The target is a DUF134 domain-containing protein from the TACK group.

Target sequence: MPRWRWRIQGRGRPPKDRLIRMALRGLVFAPLDNAGVPLQSPPIYLRPDEFEALRLVYLEGKTQEEAANMMRVSRGTLWRALDSGRKKVVQALVERRPLIVGS

Starting antibody Fv, numbered sequentially along each chain: VH: QVQLVQSGSELKKPGASVKVSCKASGYTFTDHSINWVRQAPGQGLEWMGWIKTYVGIPTYAQGFTGRFVFSLDTSVSTAYLQISSLKAEDTAVYYCARRGFTKTRRRYQYIGLDVWGQGTTVTVSS VL: DIQMTQSPSTLSASVGDRVTITCRASQSVSNYLAWYQQKPGKAPKLLIYKASNLASGVPSRFSGSGSGTEFTLTISSLQPDDFATYYCQQSYKLPWTFGQGTKLEIK

Structure prediction before any mutation:
Amino acid sequence: MPRWRWRIQGRGRPPKDRLIRMALRGLVFAPLDNAGVPLQSPPIYLRPDEFEALRLVYLEGKTQEEAANMMRVSRGTLWRALDSGRKKVVQALVERRPLIVGS
Amino acid sequence: QVQLVQSGSELKKPGASVKVSCKASGYTFTDHSINWVRQAPGQGLEWMGWIKTYVGIPTYAQGFTGRFVFSLDTSVSTAYLQISSLKAEDTAVYYCARRGFTKTRRRYQYIGLDVWGQGTTVTVSS
Amino acid sequence: DIQMTQSPSTLSASVGDRVTITCRASQSVSNYLAWYQQKPGKAPKLLIYKASNLASGVPSRFSGSGSGTEFTLTISSLQPDDFATYYCQQSYKLPWTFGQGTKLEIK
């Protein structure tokens, strides 16, 4: 299983520490302004489960039921990860915010 | 209230090191970059570079790529400037400043260095 | 690097005067230009961003104009609190650079 199979847990970890660990261990898409200067606006954090749901459904072409089974979650949980994940991606593009993809 | 509070003034000899702290409060530390600005005695302002606080990645202006190190401790919302192998020409006031933004029409827009620390005087003399 | 040149370097004026400070960039910076005020022993304070937008809490007697390579800061009626050093700064291209400063002194 890939490194992003681990679960993000809020237990015992401050949100800032977890978010920095996500950035250091994952992928970062950072916007540039019209002059090519990197922007720092508030980052958007895409959780590993949100990313996996998007990958299975939109890249691998799985049905939501198939993806839920593969991730060992309910269809409702899969749908919430998918809905939240796609909104975060679009928001990062529209608002020109850093997108940090969890691993 | 949004503020940046820097550590106190330092008197050092050539060859020593110094670490200046810049503690943020009143805002989400990882939403804004921290910039470092130098002002030598009687001189203007000089941008040294910045650090992206959500990833801890610094960018240095050309003259600051050697002995100058930007770092963070996000658990205490603090940025640091470390200067090694201090020289007399490092004598200056060092400011930290955050890059501000506003959100209009679903886009964040840069508004300059909107919050500054009070400055830290580093004096390097034999 | 983009060089920012301010004029004049020093300006003497009286309370109530209208003053204009000029900033010239060595190449176009579009409207990516800010103005800062600094009093002795104090940190700079943001006055103007994006060439003409007034920062929060800044009195309306301050205004900025220009684009490309030429910019001005205008104080319509000087107050005692306005005697300070003023810096322009471009944020169009790294490294970000400041002008050398304009010291506004009481006549």
């Amino acid at each position: 299983m890939p490194r992003w199979r681990w679960r993000i847990q809020g237990r015992g970890r401050p949100p800032k520490d977890r978010l920095i660990r996500m950035a250091l261990r994952g992928l970062v898409f950072a916007p540039l302004d019209n002059a090519g200067v990197p922007l720092q606006s508030p980052p958007i954090y895409l959780r590993p489960d949100e990313f996996e749901a998007l990958r299975l459904v939109y890249l691998e072409g799985k049905t939501q039921e198939e993806a839920a089974n593969m991730m060992r979650v309910s269809r409702g949980t899969l749908w919430r990860a998918l809905d939240s994940g796609r909104k975060k991606v679009v928001q990062a593009l529209v608002e020109r915010r850093p997108l940090i993809v969890g691993s | 209230q949004v503020q940046l509070v820097q550590s106190g003034s330092e008197l050092k000899k050539p060859g020593a090191s110094v670490k200046v702290s810049c503690k943020a409060s009143g805002y989400t530390f990882t939403d804004h970059s921290i910039n470092w600005v130098r002002q030598a005695p009687g001189q203007g302002l000089e941008w040294m570079g910045w650090i992206k606080t959500y990833v801890g990645i610094p960018t240095y202006a050309q003259g600051f790529t050697g002995r100058f190190v930007f770092s963070l401790d996000t658990s205490v919302s603090t940025a640091y400037l470390q200067i090694s192998s201090l020289k007399a020409e490092d004598t200056a006031v060092y400011y930290c400043a955050r890059r501000g933004f506003t959100k209009t029409r679903r886009r964040y827009q840069y508004i300059g260095l909107d919050v500054w620390g009070q400055g830290t005087t580093v004096t390097v003399s034999s | 690097d983009i060089q920012m040149t301010q004029s004049p370097s020093t300006l003497s004026a009286s309370v109530g005067d209208r003053v204009t400070i000029t900033c010239r960039a060595s190449q176009s910076v579009s409207n990516y230009l800010a103005w800062y005020q600094q009093k002795p022993g104090k940190a700079p304070k943001l006055l103007i961003y994006k060439a003409s937008n007034l920062a929060s809490g800044v009195p309306s007697r301050f205004s900025g104009s220009g684009s490309g390579t030429e910019f001005t800061l205008t104080i319509s009626s000087l107050q005692p609190d306005d005697f300070a050093t003023y810096y322009c700064q471009q944020s169009y291209k790294l490294p970000w650079t400041f002008g050398q400063g304009t010291k506004l002194e009481i006549k």

All structures and binding effects here are computational predictions, with no experimental measurements behind them.

The first trial makes the replacements heavy Tyr54 to Lys and light Tyr32 to Arg, and the binder is now predicted to bind far less readily. Heavy Tyr54, in CDR-H2, rests against the target's Val28, Gln40, Pro43, Pro98 and Ile100, while light Tyr32 only grazes the target. The variant has no reliable placement. Putting a charge on that largely nonpolar patch is a plausible cause, though the replacements are not tested separately.

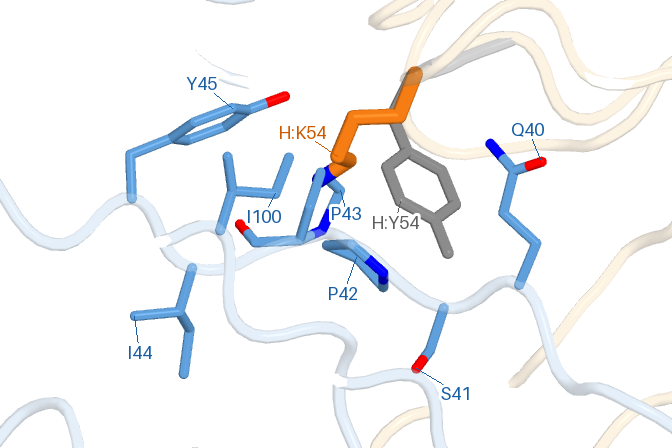
Heavy Tyr54 to Lys, overlaid on the earlier pose near target Gln40, Pro43 and Ile100, with the old side chain gray, the new one orange and target residues blue. Here and below, any dashes link polar atoms that lie close in one sampled model; a bond that most other predictions lack is treated as absent in the text.

Heavy Asp31 to Lys is worth a look, because it severely impairs predicted binding. The CDR-H1 aspartate lies against target Pro42, and with lysine the model cannot settle on a complex. Giving up a negative charge may be costly against such an arginine-rich target.

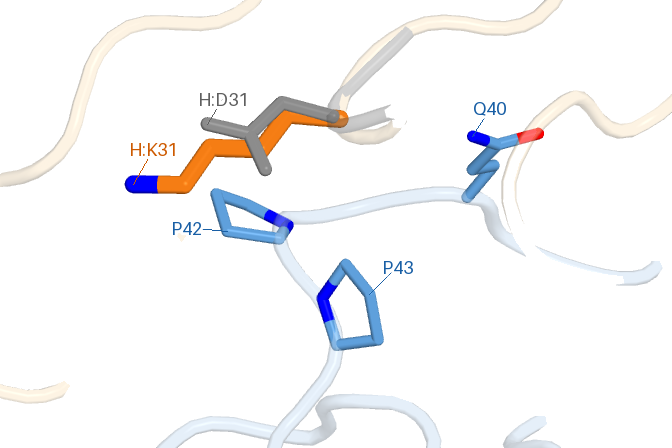
Heavy Asp31 to Lys, overlaid on the earlier pose near target Gln40, Pro42 and Pro43.

By the model's reckoning, the variant with heavy Ser33 to His, Phe101 to Met and Arg107 to Tyr is a weaker binder than the incumbent, still the starting design. Ser33 hydrogen-bonds through its backbone to target Gln40, and Phe101 covers target Ser41 and Pro42. Arg107 sits beside the like-charged target Arg96, but any relief from removing it falls short, and the variant's position is uncertain.

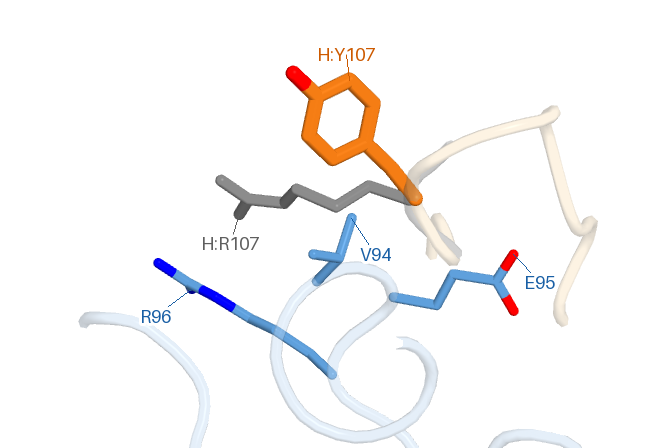
Heavy Arg107 to Tyr, overlaid on the earlier pose near target Val94, Glu95 and Arg96.

With heavy Phe29 to Gly and light Tyr32 to Glu in place, the binder is predicted to fall far behind the incumbent. Phe29 only brushes target Lys16, as Tyr32 does target Asp33, Asn34 and Ala35, and no dependable complex emerges. Such faint contacts explain little. Glycine may loosen CDR-H1, or glutamate may repel target Asp33.

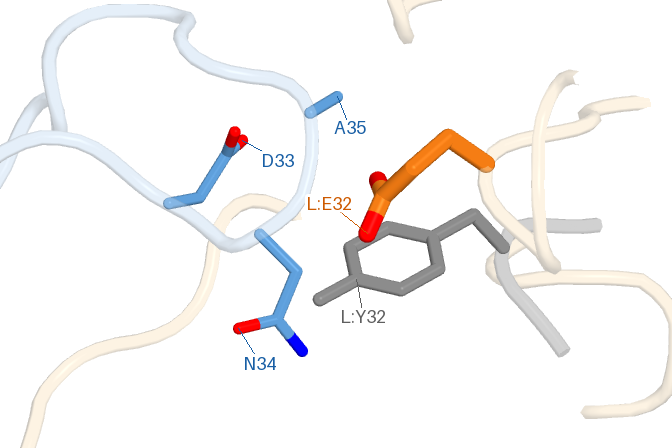
Light Tyr32 to Glu beside target Asp33, Asn34 and Ala35.

Next comes heavy Ile51 to Lys, and the binder is now expected to engage the target much less readily. The isoleucine hardly reaches target Gln40, yet the model cannot place the variant with confidence. This position usually faces into the antibody, so a charge may disturb the footing of CDR-H2.

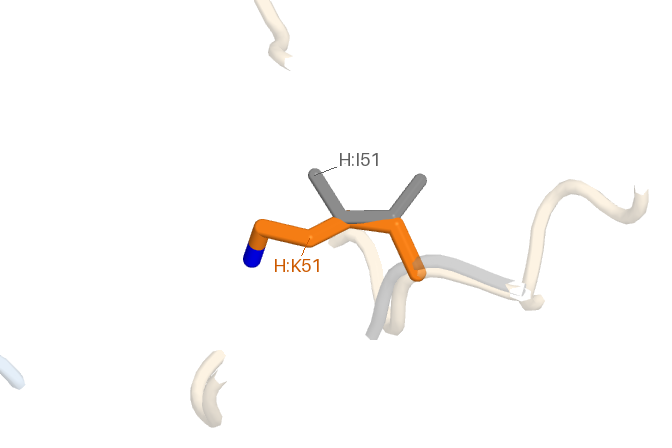
Heavy Ile51 to Lys, overlaid on the earlier pose, with no target residue close enough to draw.

Heavy Arg99 to Asn merits a look, because it improves predicted binding. The CDR-H3 arginine skims target Asp33, Pro38 and Leu39, whereas asparagine nestles against target Gln40 and hydrogen-bonds to it. Amides can both donate and accept hydrogen bonds, which probably makes asparagine a good partner for glutamine. Although heavy Thr30 and Ser33 lose their backbone bonds to Gln40, this variant becomes the incumbent.

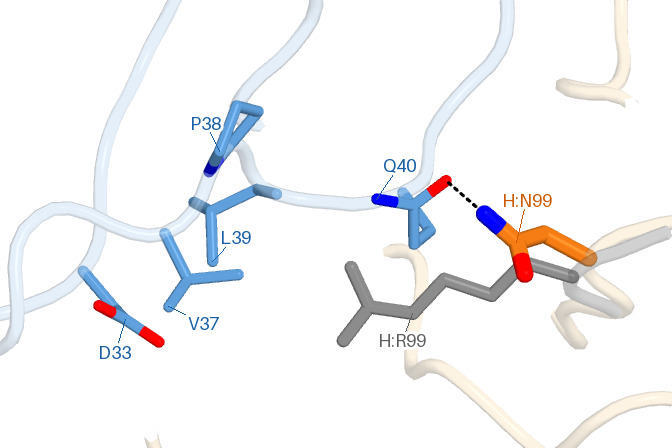
Heavy Arg99 to Asn beside target Asp33, Pro38, Leu39 and Gln40.

As modelled, the variant with heavy Thr53 to Lys and Tyr108 to Phe is a far weaker binder than the incumbent. In the incumbent, Thr53 has only a glancing contact with target Ile20, while Tyr108 spreads over target Ser41, Pro42, Glu95 and Arg97. The variant yields no trustworthy pose. Either the long, charged lysine or the missing tyrosine hydroxyl could be responsible.

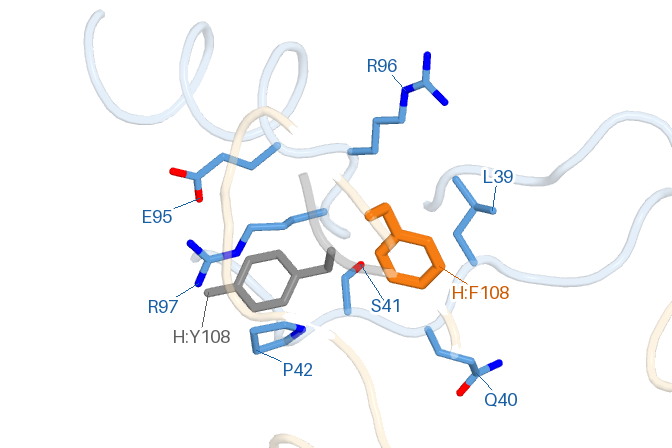
Heavy Tyr108 to Phe, overlaid on the earlier pose near target Ser41, Pro42, Glu95 and Arg97.

With heavy Asp31 to Thr, Arg106 to Asn and Tyr108 to Lys in place, the binder appears in the prediction to underperform the incumbent by a wide margin. The replacements remove Asp31's salt bridge to target Arg13, the Arg106 side chain that leans on target Val94, and Tyr108's broad ring. The model finds no convincing arrangement, and the loss cannot be assigned to any single change.

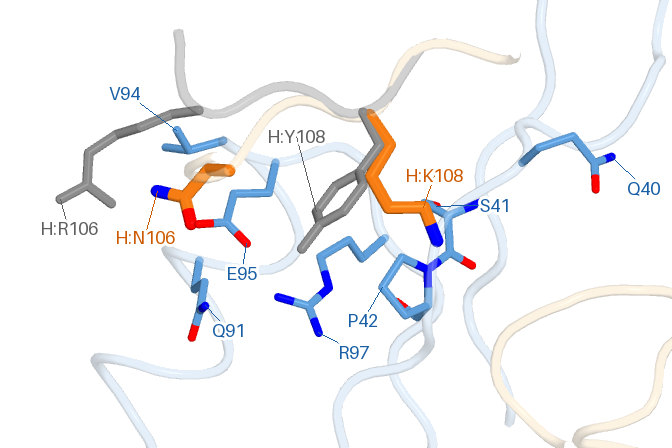
Heavy Tyr108 to Lys and Arg106 to Asn, overlaid on the earlier pose near target Pro42, Val94, Glu95 and Arg97.

The next trial pairs heavy Lys52 to Leu with Tyr110 to Gln, and the binder is now predicted to bind more readily. Leucine settles against target Pro38, which lysine scarcely reached, a natural nonpolar pairing. Glutamine keeps tyrosine's contact with target Gln40 and adds a hydrogen bond to its backbone.

The binder shifts, gaining a hydrogen bond from heavy Ser33 to target Gln40 and contact between heavy Trp50 and target Val37, while giving up links to target Arg13 and Lys16. Both replacements are carried forward, and they share the credit.

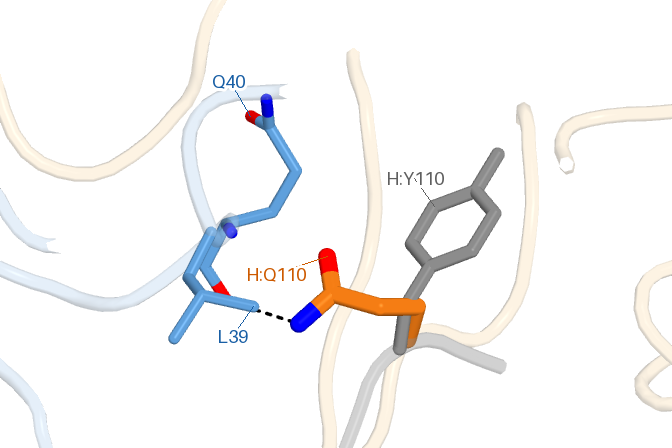
Heavy Tyr110 to Gln beside target Leu39 and Gln40.

The combination of heavy Thr28 to Asp and Val55 to Phe deserves a look, because it impairs predicted binding. Aspartate forms a salt bridge with target Arg13 where threonine had no lasting contact, and phenylalanine meets target Val28 as valine did. But the binder moves, and heavy Leu52 leaves target Pro38. The bulkier ring may cause that movement, and the new salt bridge does not compensate.

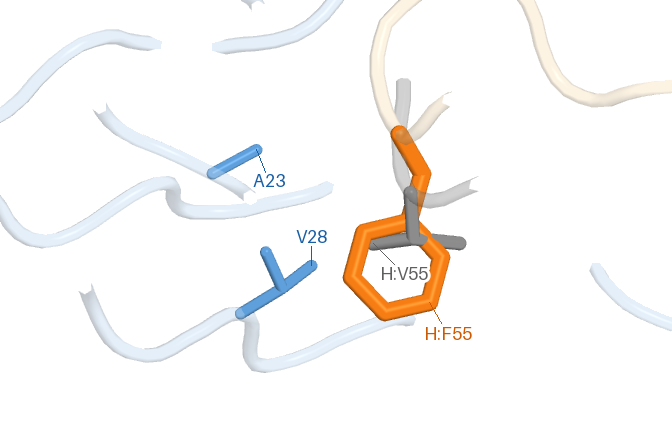
Heavy Val55 to Phe beside target Ala23 and Val28.

By the model's reckoning, the variant with heavy Phe101 to Asn, light Val29 to Ile and light Ser91 to Met is a stronger binder than the incumbent. Asparagine trades the ring's contact with target Gln40, Ser41 and Pro42 for a hydrogen bond to the Gln40 backbone. Light position 29 has no persistent target contact either way, and Met91 just reaches target Val37.

Heavy Thr30 and Ser33 regain their backbone bonds to Gln40, though Ser33's side-chain bond goes, Asn99 no longer presses against Gln40, and Leu52 eases off target Pro38. Better polar pairing around Gln40 may explain the gain, but no replacement is isolated. All three enter the incumbent.

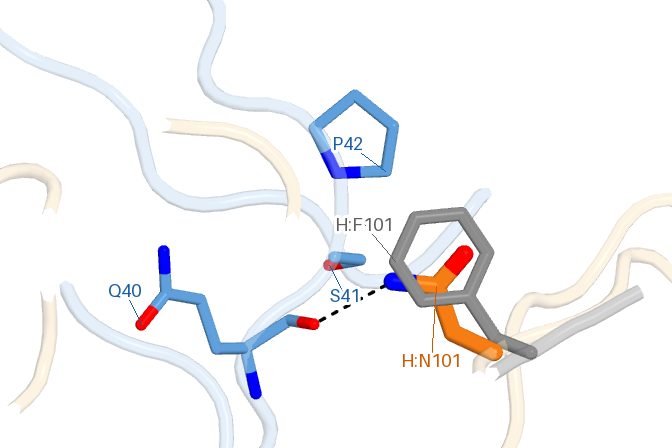
Heavy Phe101 to Asn beside target Gln40, Ser41 and Pro42, with the old binder overlaid on the new pose.

With light Trp96 to Met in place, the binder is expected to underperform the incumbent. The CDR-L3 tryptophan lies against target Val37, which methionine only grazes. The pose changes, and heavy Trp50 and Gln110 lose contacts with target Pro38 and Leu39. The broad, rigid ring seems to help seat this stretch of target loop.

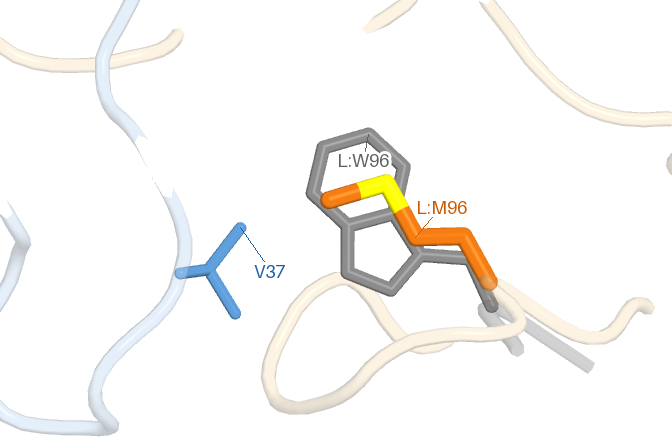
Light Trp96 to Met beside target Val37.

Heavy Ser33 to Leu follows, and the binder is now predicted to bind far less readily. Leucine still touches target Gln40, but the backbone hydrogen bond from this position disappears, and neighboring heavy His32 makes one instead. Heavy Val55 loses target Val28, and heavy Gln110 loses its hydrogen bond to target Asp33. A larger side chain probably crowds the space around Gln40.

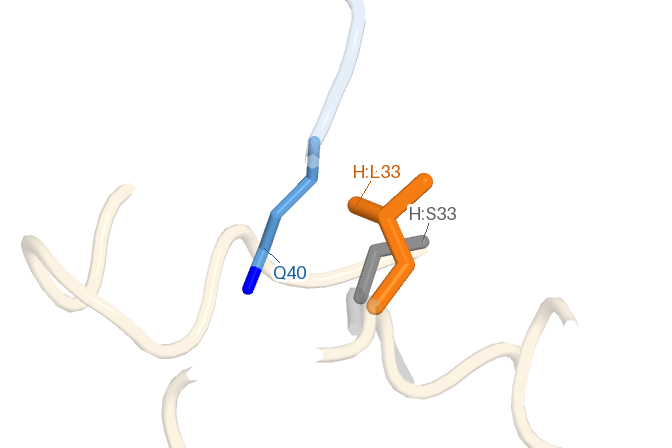
Heavy Ser33 to Leu beside target Gln40.

Heavy Ser33 to Gln is also worth a look, because it weakens predicted binding. Glutamine preserves serine's backbone bond to target Gln40 and adds a bond to that residue's own backbone. Even so, heavy Val55 again leaves target Val28, and heavy Gln110 lets go of target Asp33 and Pro38. A polar side chain seems less disruptive than leucine, but the position appears to need something small.

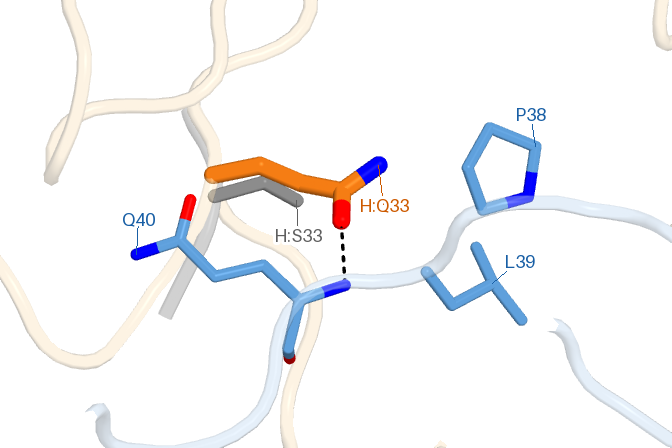
Heavy Ser33 to Gln beside target Pro38, Leu39 and Gln40.

In the model, the heavy Gln110 to Ile variant is a weaker binder than the incumbent. Glutamine hydrogen-bonds to target Asp33 and the Pro38 backbone while resting on Leu39. Isoleucine, with no polar group on its side chain, keeps only the Leu39 contact. The binder also shifts, and light Tyr32 and Trp96 lose target Ala35 and Val37. This suggests that the amide helps hold the loop in position.

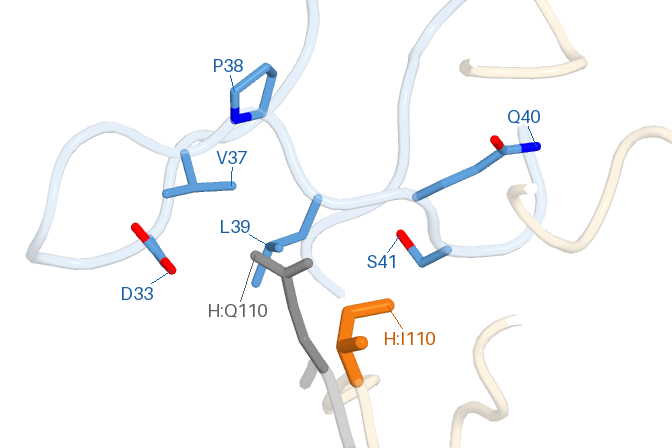
Heavy Gln110 to Ile beside target Asp33, Pro38 and Leu39.

With heavy Leu52 to Tyr and Arg106 to Ser in place, the binder is predicted to trail the incumbent. Tyrosine lies against target Pro38 and Gln40, which leucine now only skims, and hydrogen-bonds to the Pro38 backbone. Position 106 stays marginal to target Val94 and Glu95. The binder moves, however, separating heavy Trp50, Val55 and Gln110 from target Pro38, Val28 and Asp33 respectively. The ring may gain its contacts at their expense.

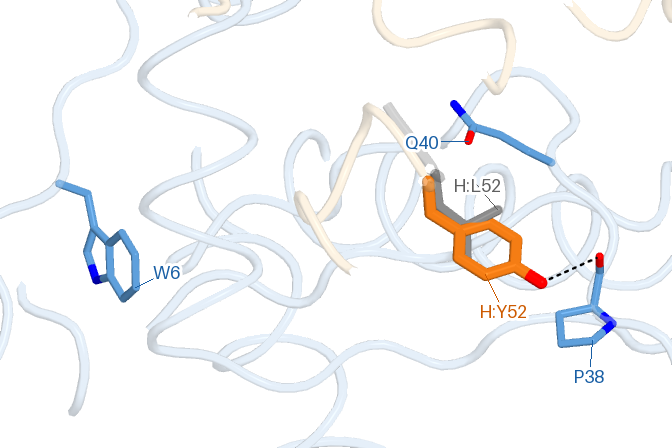
Heavy Leu52 to Tyr beside target Trp6, Pro38 and Gln40.

Another trial combines heavy Leu52 to Thr, heavy Pro58 to Gly and light Leu94 to Asp, and the binder is now expected to bind less readily. Threonine, like leucine, makes little contact. Glycine loses proline's contact and backbone pairing with target Arg7, perhaps through added flexibility. Aspartate, a poor partner for a nonpolar side chain, abandons target Val37. In the shifted pose, heavy Ser33 also loses its bond to target Gln40, leaving several possible causes.

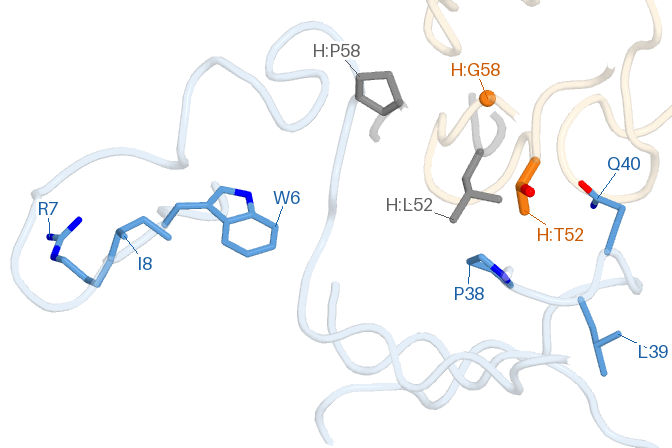
Heavy Leu52 to Thr and Pro58 to Gly near target Arg7, Pro38 and Gln40.

The set of heavy Ser33 to Pro, Ile51 to Phe and Gly56 to Tyr merits a look, because it lowers predicted binding. Proline has no backbone NH to donate, and the position's hydrogen bond to target Gln40 vanishes. Phe51 stays peripheral, while Tyr56 gains contact with target Ile20. Heavy Arg106 picks up a salt bridge to target Glu95, but heavy Gln110 again loses target Asp33. The result fits a preference for serine at heavy position 33, without isolating it.

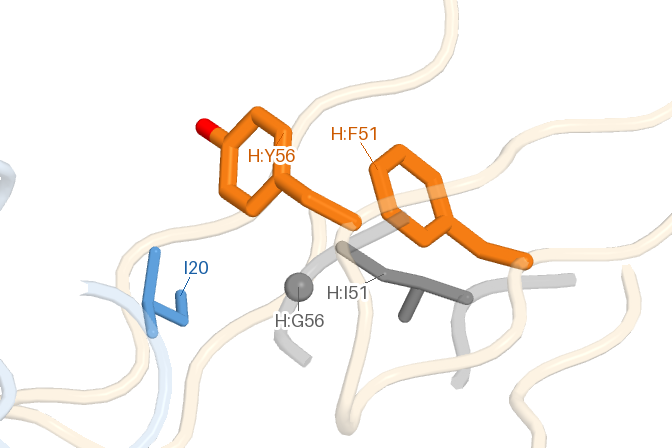
Heavy Gly56 to Tyr and Ile51 to Phe near target Ile20.

The best design overall carries heavy Lys52 to Leu, Arg99 to Asn, Phe101 to Asn and Tyr110 to Gln, with light Val29 to Ile and Ser91 to Met. It is predicted to bind far better than the start, with a confidently modelled interface.

Final sequence: VH: QVQLVQSGSELKKPGASVKVSCKASGYTFTDHSINWVRQAPGQGLEWMGWILTYVGIPTYAQGFTGRFVFSLDTSVSTAYLQISSLKAEDTAVYYCARNGNTKTRRRYQQIGLDVWGQGTTVTVSS VL: DIQMTQSPSTLSASVGDRVTITCRASQSISNYLAWYQQKPGKAPKLLIYKASNLASGVPSRFSGSGSGTEFTLTISSLQPDDFATYYCQQMYKLPWTFGQGTKLEIK

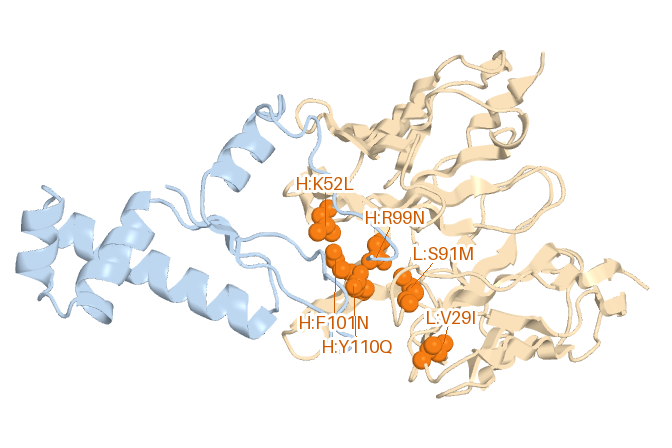
The whole final complex, with the target pale blue, the binder pale orange and side chains that differ from the start shown as orange spheres.

The predictions favor a binder built around the target loop from Asp33 to Pro43, above all Gln40. Heavy Thr30, Ser33, Thr53 and Asn101 hydrogen-bond to that glutamine, and heavy Gln110 bonds to target Asp33 and the Pro38 backbone. Serine is preferred at heavy 33 and amides at heavy 99 and 110, with Asn101 supported only as part of a group.

Around this polar center, the predictions favor keeping nonpolar and aromatic cover: light Trp96 and Leu94 on target Val37, heavy Trp50 on Pro38, heavy Tyr54 on Pro43, Pro98 and Ile100, and heavy Tyr108 on Pro42 and Arg97. At the edges, the final model pairs heavy Pro58 with target Arg7 and heavy Lys103 with target Glu95. Of these covering and edge residues, only Trp96 is tested alone.

The predictions argue against lysine at heavy 31 or 51, bulk at heavy 33 and a nonpolar replacement at heavy 110. They also disfavor adding a local hydrogen bond or salt bridge when it comes with a looser hold on the target's central loop.